The target is a GFA family protein from Alphaproteobacteria.

Target sequence: MTRAEPKRSGGCACGAVRFKTFGEPVRGGLCHCMTCRKAHAAAFNPFLVFTSEQVEIQGEMKAWESSPGYVRWFCPQCGSRVVGGAEGDQEISLGSFDEPGQFAPQYESWVIRKEPWMPQVADIQFEQNRVP

Starting minibinder sequence: GLEKLFNKAVEVIKKKGGYLLEEEIEEALYQYFSRQDPEVLEMPEFKKLLKKAVKELKEYMEEERKKR

The predicted pose of the binder on its target:
């Protein structure tokens, strides 16, 4: 179950892909890995993790499996990277939410790739992938 | 053992094709194991075998690029 009404909404830059989320994210993080940097054309990717049941998506997306078992979906019209993940989890890019200022990352992953000018953003730091 | 699991991961990444930097190869292997066999990430020999797998995949990708 998700909640009876969505708590938040968002989508791609051109509006062709839209999503609604229900409840609160399972967690939020910020990844410095090279793959995220190139995929998002940015120095890092902040994201919110939801279960599949917490997310409804409308609009056609194209898929890119950036590593085995991990797929990144993007809008074929504007290229926006909206959702990524593996089975069971939906990682929504923070920048895709309609209303800014709602989230702060709880941890940073792949900090060994962090740009030297960027300050520490979250208290919990992982050199590589997050370890629960 | 662990070496066999790395050989499988290497073959899976080779099959996808494309050119990756050493850093991206490392990230792909971590992602593969985090989903397939997360216990492997904590094993004593993991980083040594990871380095070996990264080198093998980099050499493979350089050879494949020369064919284009």
């Amino acid at each position: 179950m998700t909640r009876a009404e969505p708590k938040r909404s968002g989508g791609c830059a051109c509006g062709a892909v839209r999503f609604k989320t229900f409840g609160e994210p399972v967690r939020g993080g910020l990844c410095h890995c090279m793959t995220c940097r190139k995929a998002h054309a940015a120095a890092f990717n902040p994201f919110l993790v939801f279960t599949s049941e917490q997310v409804e998506i409308q609009g056609e997306m194209k898929a890119w499996e950036s590593s085995p078992g991990y797929v990144r979906w993007f809008c074929p019209q504007c290229g926006s990277r909206v959702v990524g993940g593996a089975e069971g989890d939906q990682e929504i890019s923070l920048g895709s939410f309609d209303e800014p200022g709602q989230f702060a990352p709880q941890y940073e992953s792949w900090v060994i790739r962090k740009e030297p000018w960027m300050p520490q953003v979250a208290d919990i730091q992982f050199e590589q992938n997050r370890v629960p | 053992g662990l070496e066999k699991l790395f050989n499988k991961a290497v073959e899976v990444i080779k099959k996808k094709g494309g050119y990756l930097l050493e850093e991206e190869i490392e990230e792909a292997l971590y992602q593969y194991f985090s989903r397939q066999d997360p216990e492997v990430l904590e094993m004593p020999e993991f980083k040594k075998l990871l380095k070996k797998a990264v080198k093998e995949l980099k050499e493979y990708m350089e050879e494949e690029r020369k064919k284009r």

All structures and binding outcomes here are computed predictions, not laboratory measurements.

## Design 1: E23I

Does E23I, in the binder's second helix, impair binding to the target?

Prediction: No; binding is left about the same. Binder E23 rests against target R113 and hydrogen-bonds to it through the backbone. A backbone bond needs no particular side chain, which may explain the tolerance, but the variant cannot be placed reliably. The starting binder remains the parent sequence.

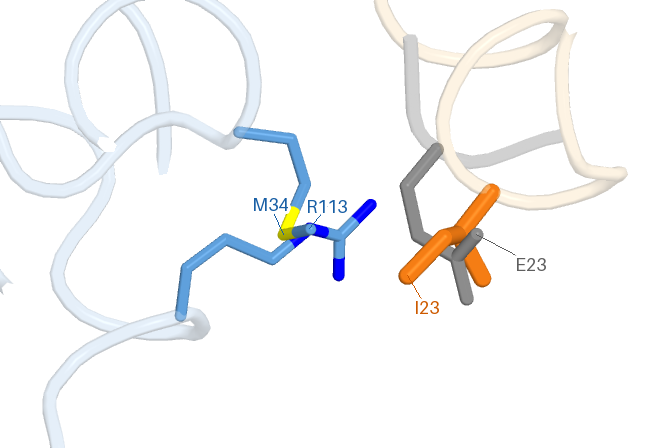
E23I, with the old side chain in gray, the new one in orange, and target M34 and R113 in blue. These views use one predicted model apiece and draw its polar contacts as dashes; the discussion ignores those that don't recur across predictions.

## Design 2: Y30W

True or false: the Y30W variant would outperform the parent sequence in binding the target.

Prediction: True, it would outperform it. Either ring at this second-helix position lies against target W110 and Q128, and binder S34 gains a hydrogen bond to target N129. The larger indole probably covers this patch more fully. Y30W is carried forward.

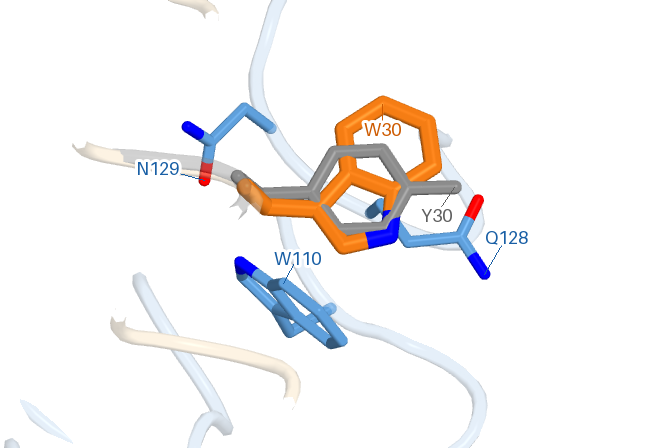
Y30W beside target W110, Q128 and N129.

## Design 3: K16Y

Does the K16Y variant lose affinity for the target?

Prediction: Yes, affinity is lost. K16, in the binder's first helix, hydrogen-bonds to the backbone of target E65 and touches target P68. A rigid ring may fit here less easily than flexible lysine, although the tyrosine's contacts are uncertain. The change is dropped.

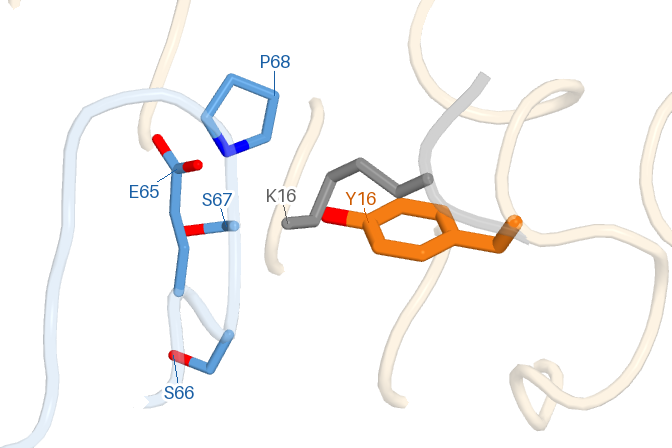
K16Y overlaid on the parent's pose, with target E65, S66, S67 and P68.

## Design 4: K16L/Q31E

Does K16L/Q31E impair binding to the target?

Prediction: No, it improves binding. Binder L16 gives up lysine's hydrogen bond but lies along target E65, S67 and P68. In the second helix, E31 keeps glutamine's contacts with target S67 and Y70 and its hydrogen bond to target N129. The backbone of binder A28 gains a hydrogen bond to target S67. Leucine's broader packing may help, but neither change is tested alone. Both join the parent sequence.

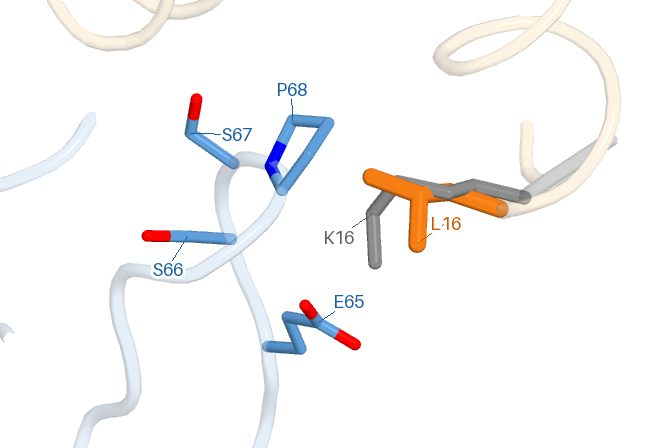
K16L beside target E65, S66, S67 and P68.

## Design 5: E23D

True or false: the E23D variant would bind better than the parent sequence.

Prediction: False, it would underperform. Binder D23 touches target W110 and forms a salt bridge with target R113, replacing the backbone hydrogen bond. The binder shifts, bringing its A9 and V12 against the target's E65 to P68 stretch while L16 loses its hold there. Since isoleucine is tolerated at position 23, the cost may come from this shift more than from losing glutamate. E23 stays.

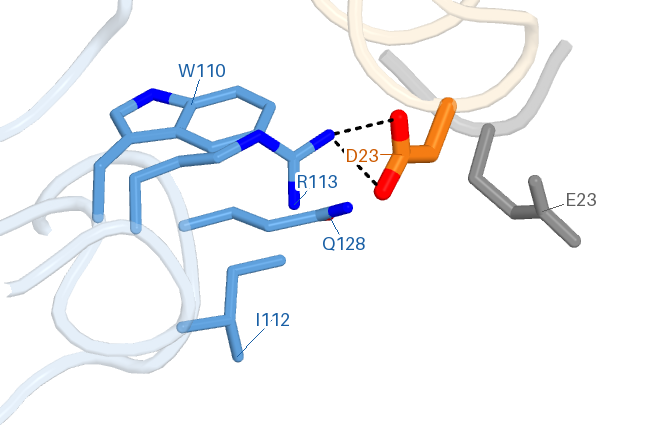
E23D, with the parent overlaid on the new pose, near target W110, I112, R113 and Q128.

## Design 6: V12K

Does the V12K variant lose affinity for the target?

Prediction: No, it gains a great deal of affinity. Valine and lysine at this first-helix position both lean on target P68, so the contacts do not explain the gain. V12K is carried forward.

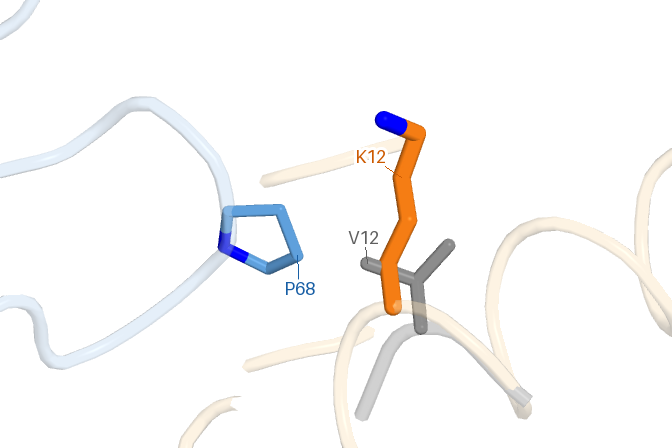
V12K beside target P68.

## Design 7: A28L/R35K

Does A28L/R35K, in the binder's second helix, impair binding?

Prediction: Yes, binding is severely impaired. In the parent, A28 sits against target S67, while R35 hydrogen-bonds to the backbone of target P68 and touches target G69 and A86. The variant has no dependable placement. Leucine may crowd a tight spot, or lysine may fail to replace arginine's broad guanidinium group, but the effects cannot be separated. Neither change is kept.

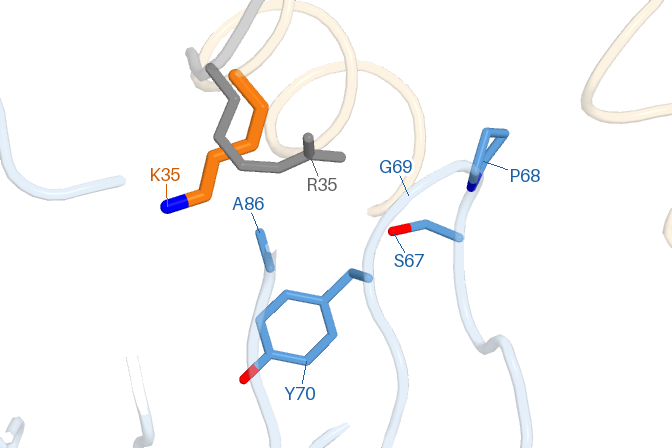
R35K with target S67, P68, G69, Y70 and A86.

## Design 8: E24D

True or false: the E24D variant would outperform the parent sequence.

Prediction: False, it would bind less well. E24, in the binder's second helix, both lies against target K38 and forms a salt bridge with it. Aspartate retains only the salt bridge, suggesting that the packing offered by a longer side chain matters. E24 stays.

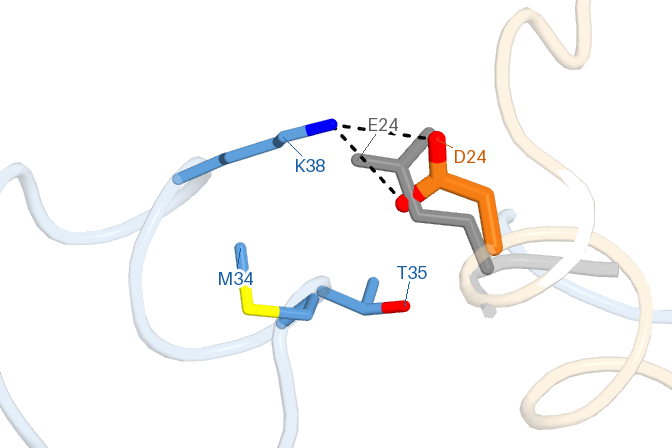
E24D with target M34, T35 and K38.

## Design 9: E27Y

Does the E27Y variant lose affinity for the target?

Prediction: Yes, much affinity is lost. E27, in the binder's second helix, nestles against target C33, M34 and W110. It hydrogen-bonds to the target's M34 and T35 backbone and T35 side chain, and pairs with target R113. Tyrosine's placement is unresolved, but a bulky neutral ring probably cannot reproduce this carboxylate network. The change is dropped.

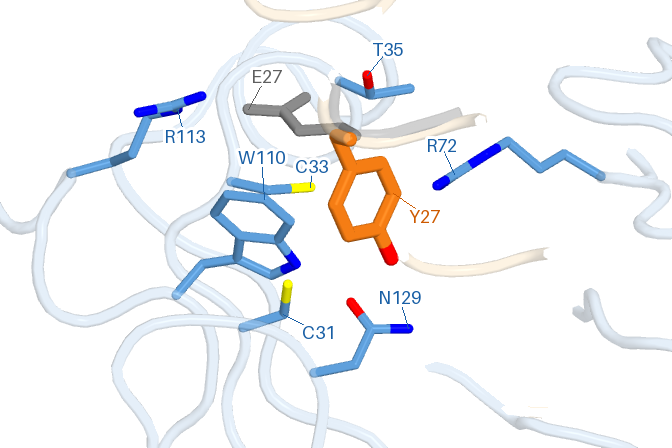
E27Y overlaid on the parent's pose, with target C31, C33, T35, R72, W110, R113 and N129.

## Design 10: I13L/E31K

Does I13L/E31K impair binding to the target?

Prediction: Yes, binding is greatly impaired. L13, in the binder's first helix, touches target P68 as isoleucine does. Binder residue 31 leaves target S67 and Y70 for C33 and W110, bringing its new positive charge near target R72. Binder Y19 gains a hydrogen bond to the target S66 backbone, while binder E23 loses its bond to R113. Charge repulsion is a plausible cause, though I13L may contribute. Neither change is kept.

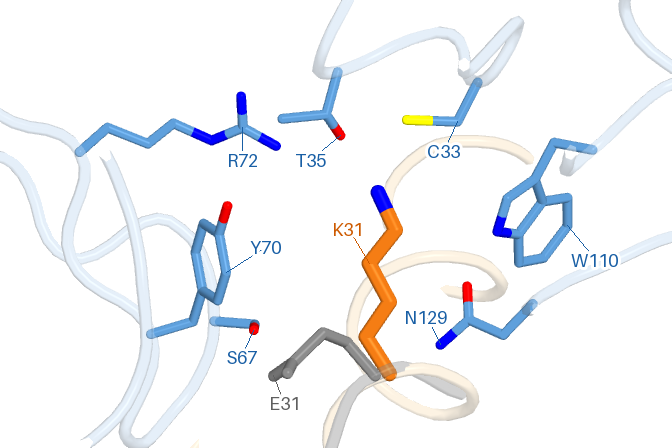
E31K with target C33, S67, Y70, R72 and W110.

## Design 11: L16F/E23K

True or false: the L16F/E23K variant would bind better than the parent sequence.

Prediction: False, it would fall far short. In the parent, L16 lies along target E65, S67 and P68, and E23 meets target R113. The new contacts cannot be assigned with confidence. Phenylalanine may be too bulky, echoing K16Y, and lysine may repel R113, so either or both could be responsible. The parent sequence stands.

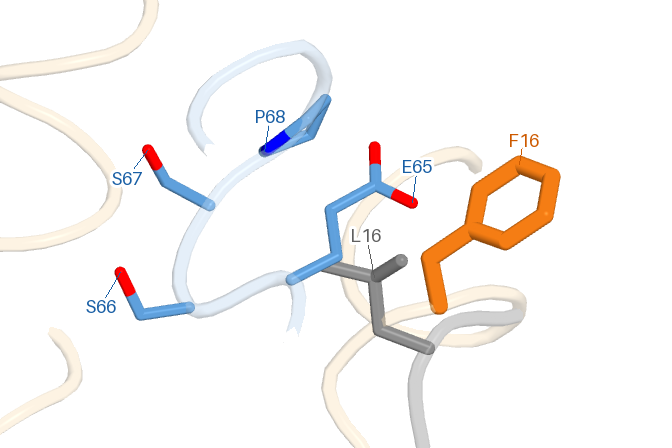
L16F overlaid on the parent's pose, with target E65, S66, S67 and P68.

## Design 12: W30E

Does the W30E variant lose affinity for the target?

Prediction: Yes, affinity falls sharply. Binder E30 still touches target W110 and Q128, and adds hydrogen bonds to Q128 and, through its backbone, target N129. Binder E26 also gains a bond to Q128, while binder S34 loses its bond to N129. The new polar contacts apparently cannot replace a broad aromatic surface. W30 stays.

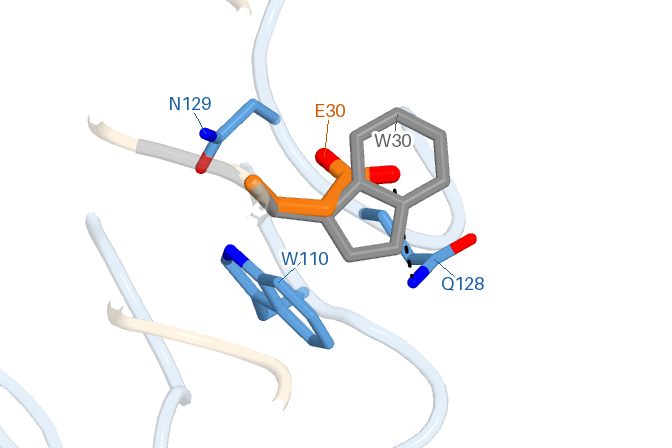
W30E beside target W110, Q128 and N129.

## Design 13: L21T

Does L21T, in the loop before the binder's second helix, impair binding?

Prediction: No, it improves binding. Both leucine and threonine only graze target K38, so the contacts offer no clear reason. L21T joins the parent sequence.

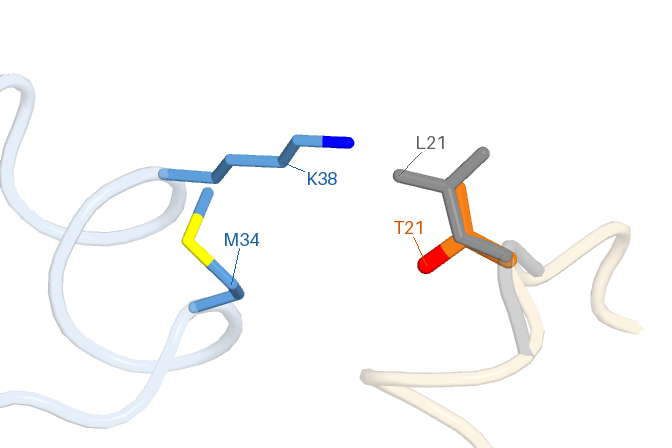
L21T near target M34 and K38.

## Design 14: E27Y

True or false: with T21 now in the binder, E27Y would outperform the parent sequence.

Prediction: False, it would underperform by a wide margin. Again the variant cannot be positioned reliably, and the likely cost is glutamate's bonding to target M34, T35 and R113. E27 stays.

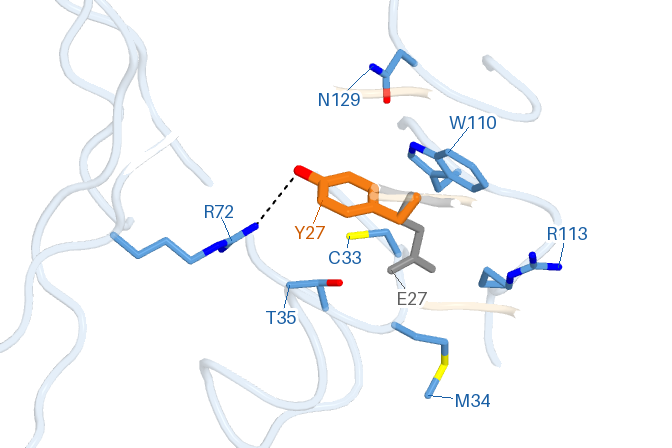
E27Y with target C33, M34, T35, R72, W110, R113 and N129.

## Design 15: E24L

Does the E24L variant lose affinity for the target?

Prediction: No, affinity is roughly preserved. Leucine forfeits the salt bridge to target K38 but still touches that residue, along with target M34 and T35. Binder E23 gains contact with M34, binder E31 switches its hydrogen bond from target N129 to S67, and binder E23 and A28 lose their backbone bonds. Added packing seems to offset the lost polar contacts, consistent with E24D, where charge alone falls short. The parent sequence is unchanged.

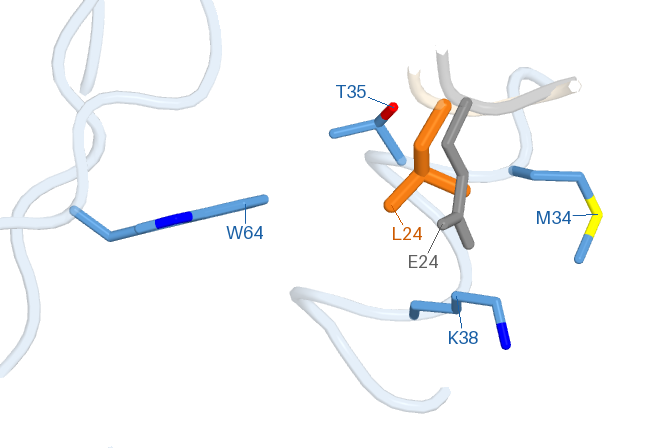
E24L with target M34, T35, K38 and W64.

## Design 16: E27D/A28V

Does E27D/A28V impair binding to the target?

Prediction: Yes, binding is strongly impaired. Binder D27 keeps the salt bridge to target R113 and the bond to the target M34 backbone, but no longer reaches target C33 or T35. Binder V28 touches target S67 without alanine's backbone hydrogen bond. Binder E26 loses contact with target W110, and binder E31 with target S67 and N129, although binder E24 and S34 newly touch target M34 and N129, respectively. Aspartate may be too short, valine too large, or both. Neither change is kept.

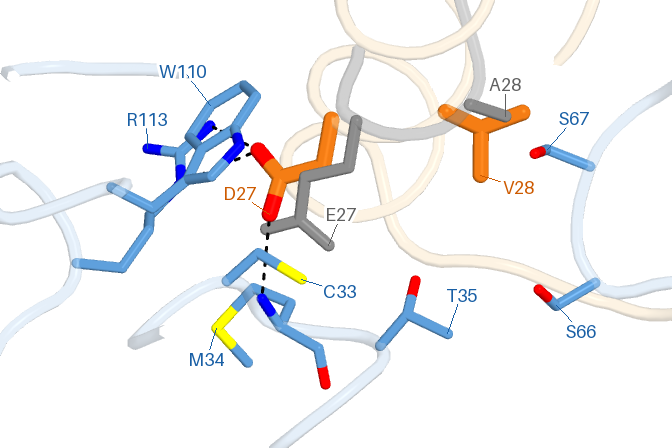
E27D/A28V with target C33, M34, T35, S66, S67, W110 and R113.

## What the predictions favor

The best sequence is design 13, which carries V12K/K16L/L21T/Y30W/Q31E. It is predicted to bind far better than the start, with a confidently modelled interface.

Final sequence: GLEKLFNKAVEKIKKLGGYLTEEEIEEALWEYFSRQDPEVLEMPEFKKLLKKAVKELKEYMEEERKKR

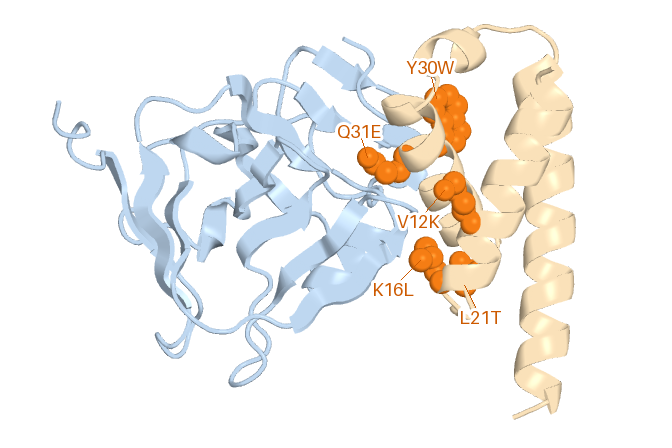
The final complex, with the target in pale blue, the binder in pale orange and side chains that differ from the start as orange spheres.

The binder's second helix carries most of the modelled interface. The predictions favor glutamate at 27 to link target M34, T35 and R113, and tryptophan at 30 against target W110 and Q128. Position 24 appears to need enough reach to lie against target K38, which glutamate and leucine both provide, and position 23 accepts glutamate or isoleucine. Paired changes suggest, less firmly, keeping a small alanine at 28, glutamate at 31 and arginine at 35.

On the first helix, around target P68, the predictions favor lysine at 12 and probably leucine at 16. They also prefer threonine at loop position 21.

In the binder, they argue against tyrosine at 16 or 27, aspartate at 23 or 24, and glutamate at 30. On paired evidence alone, they also discourage phenylalanine at 16, aspartate at 27, larger residues at 28, and lysine at 23 or 31, near the target's arginines.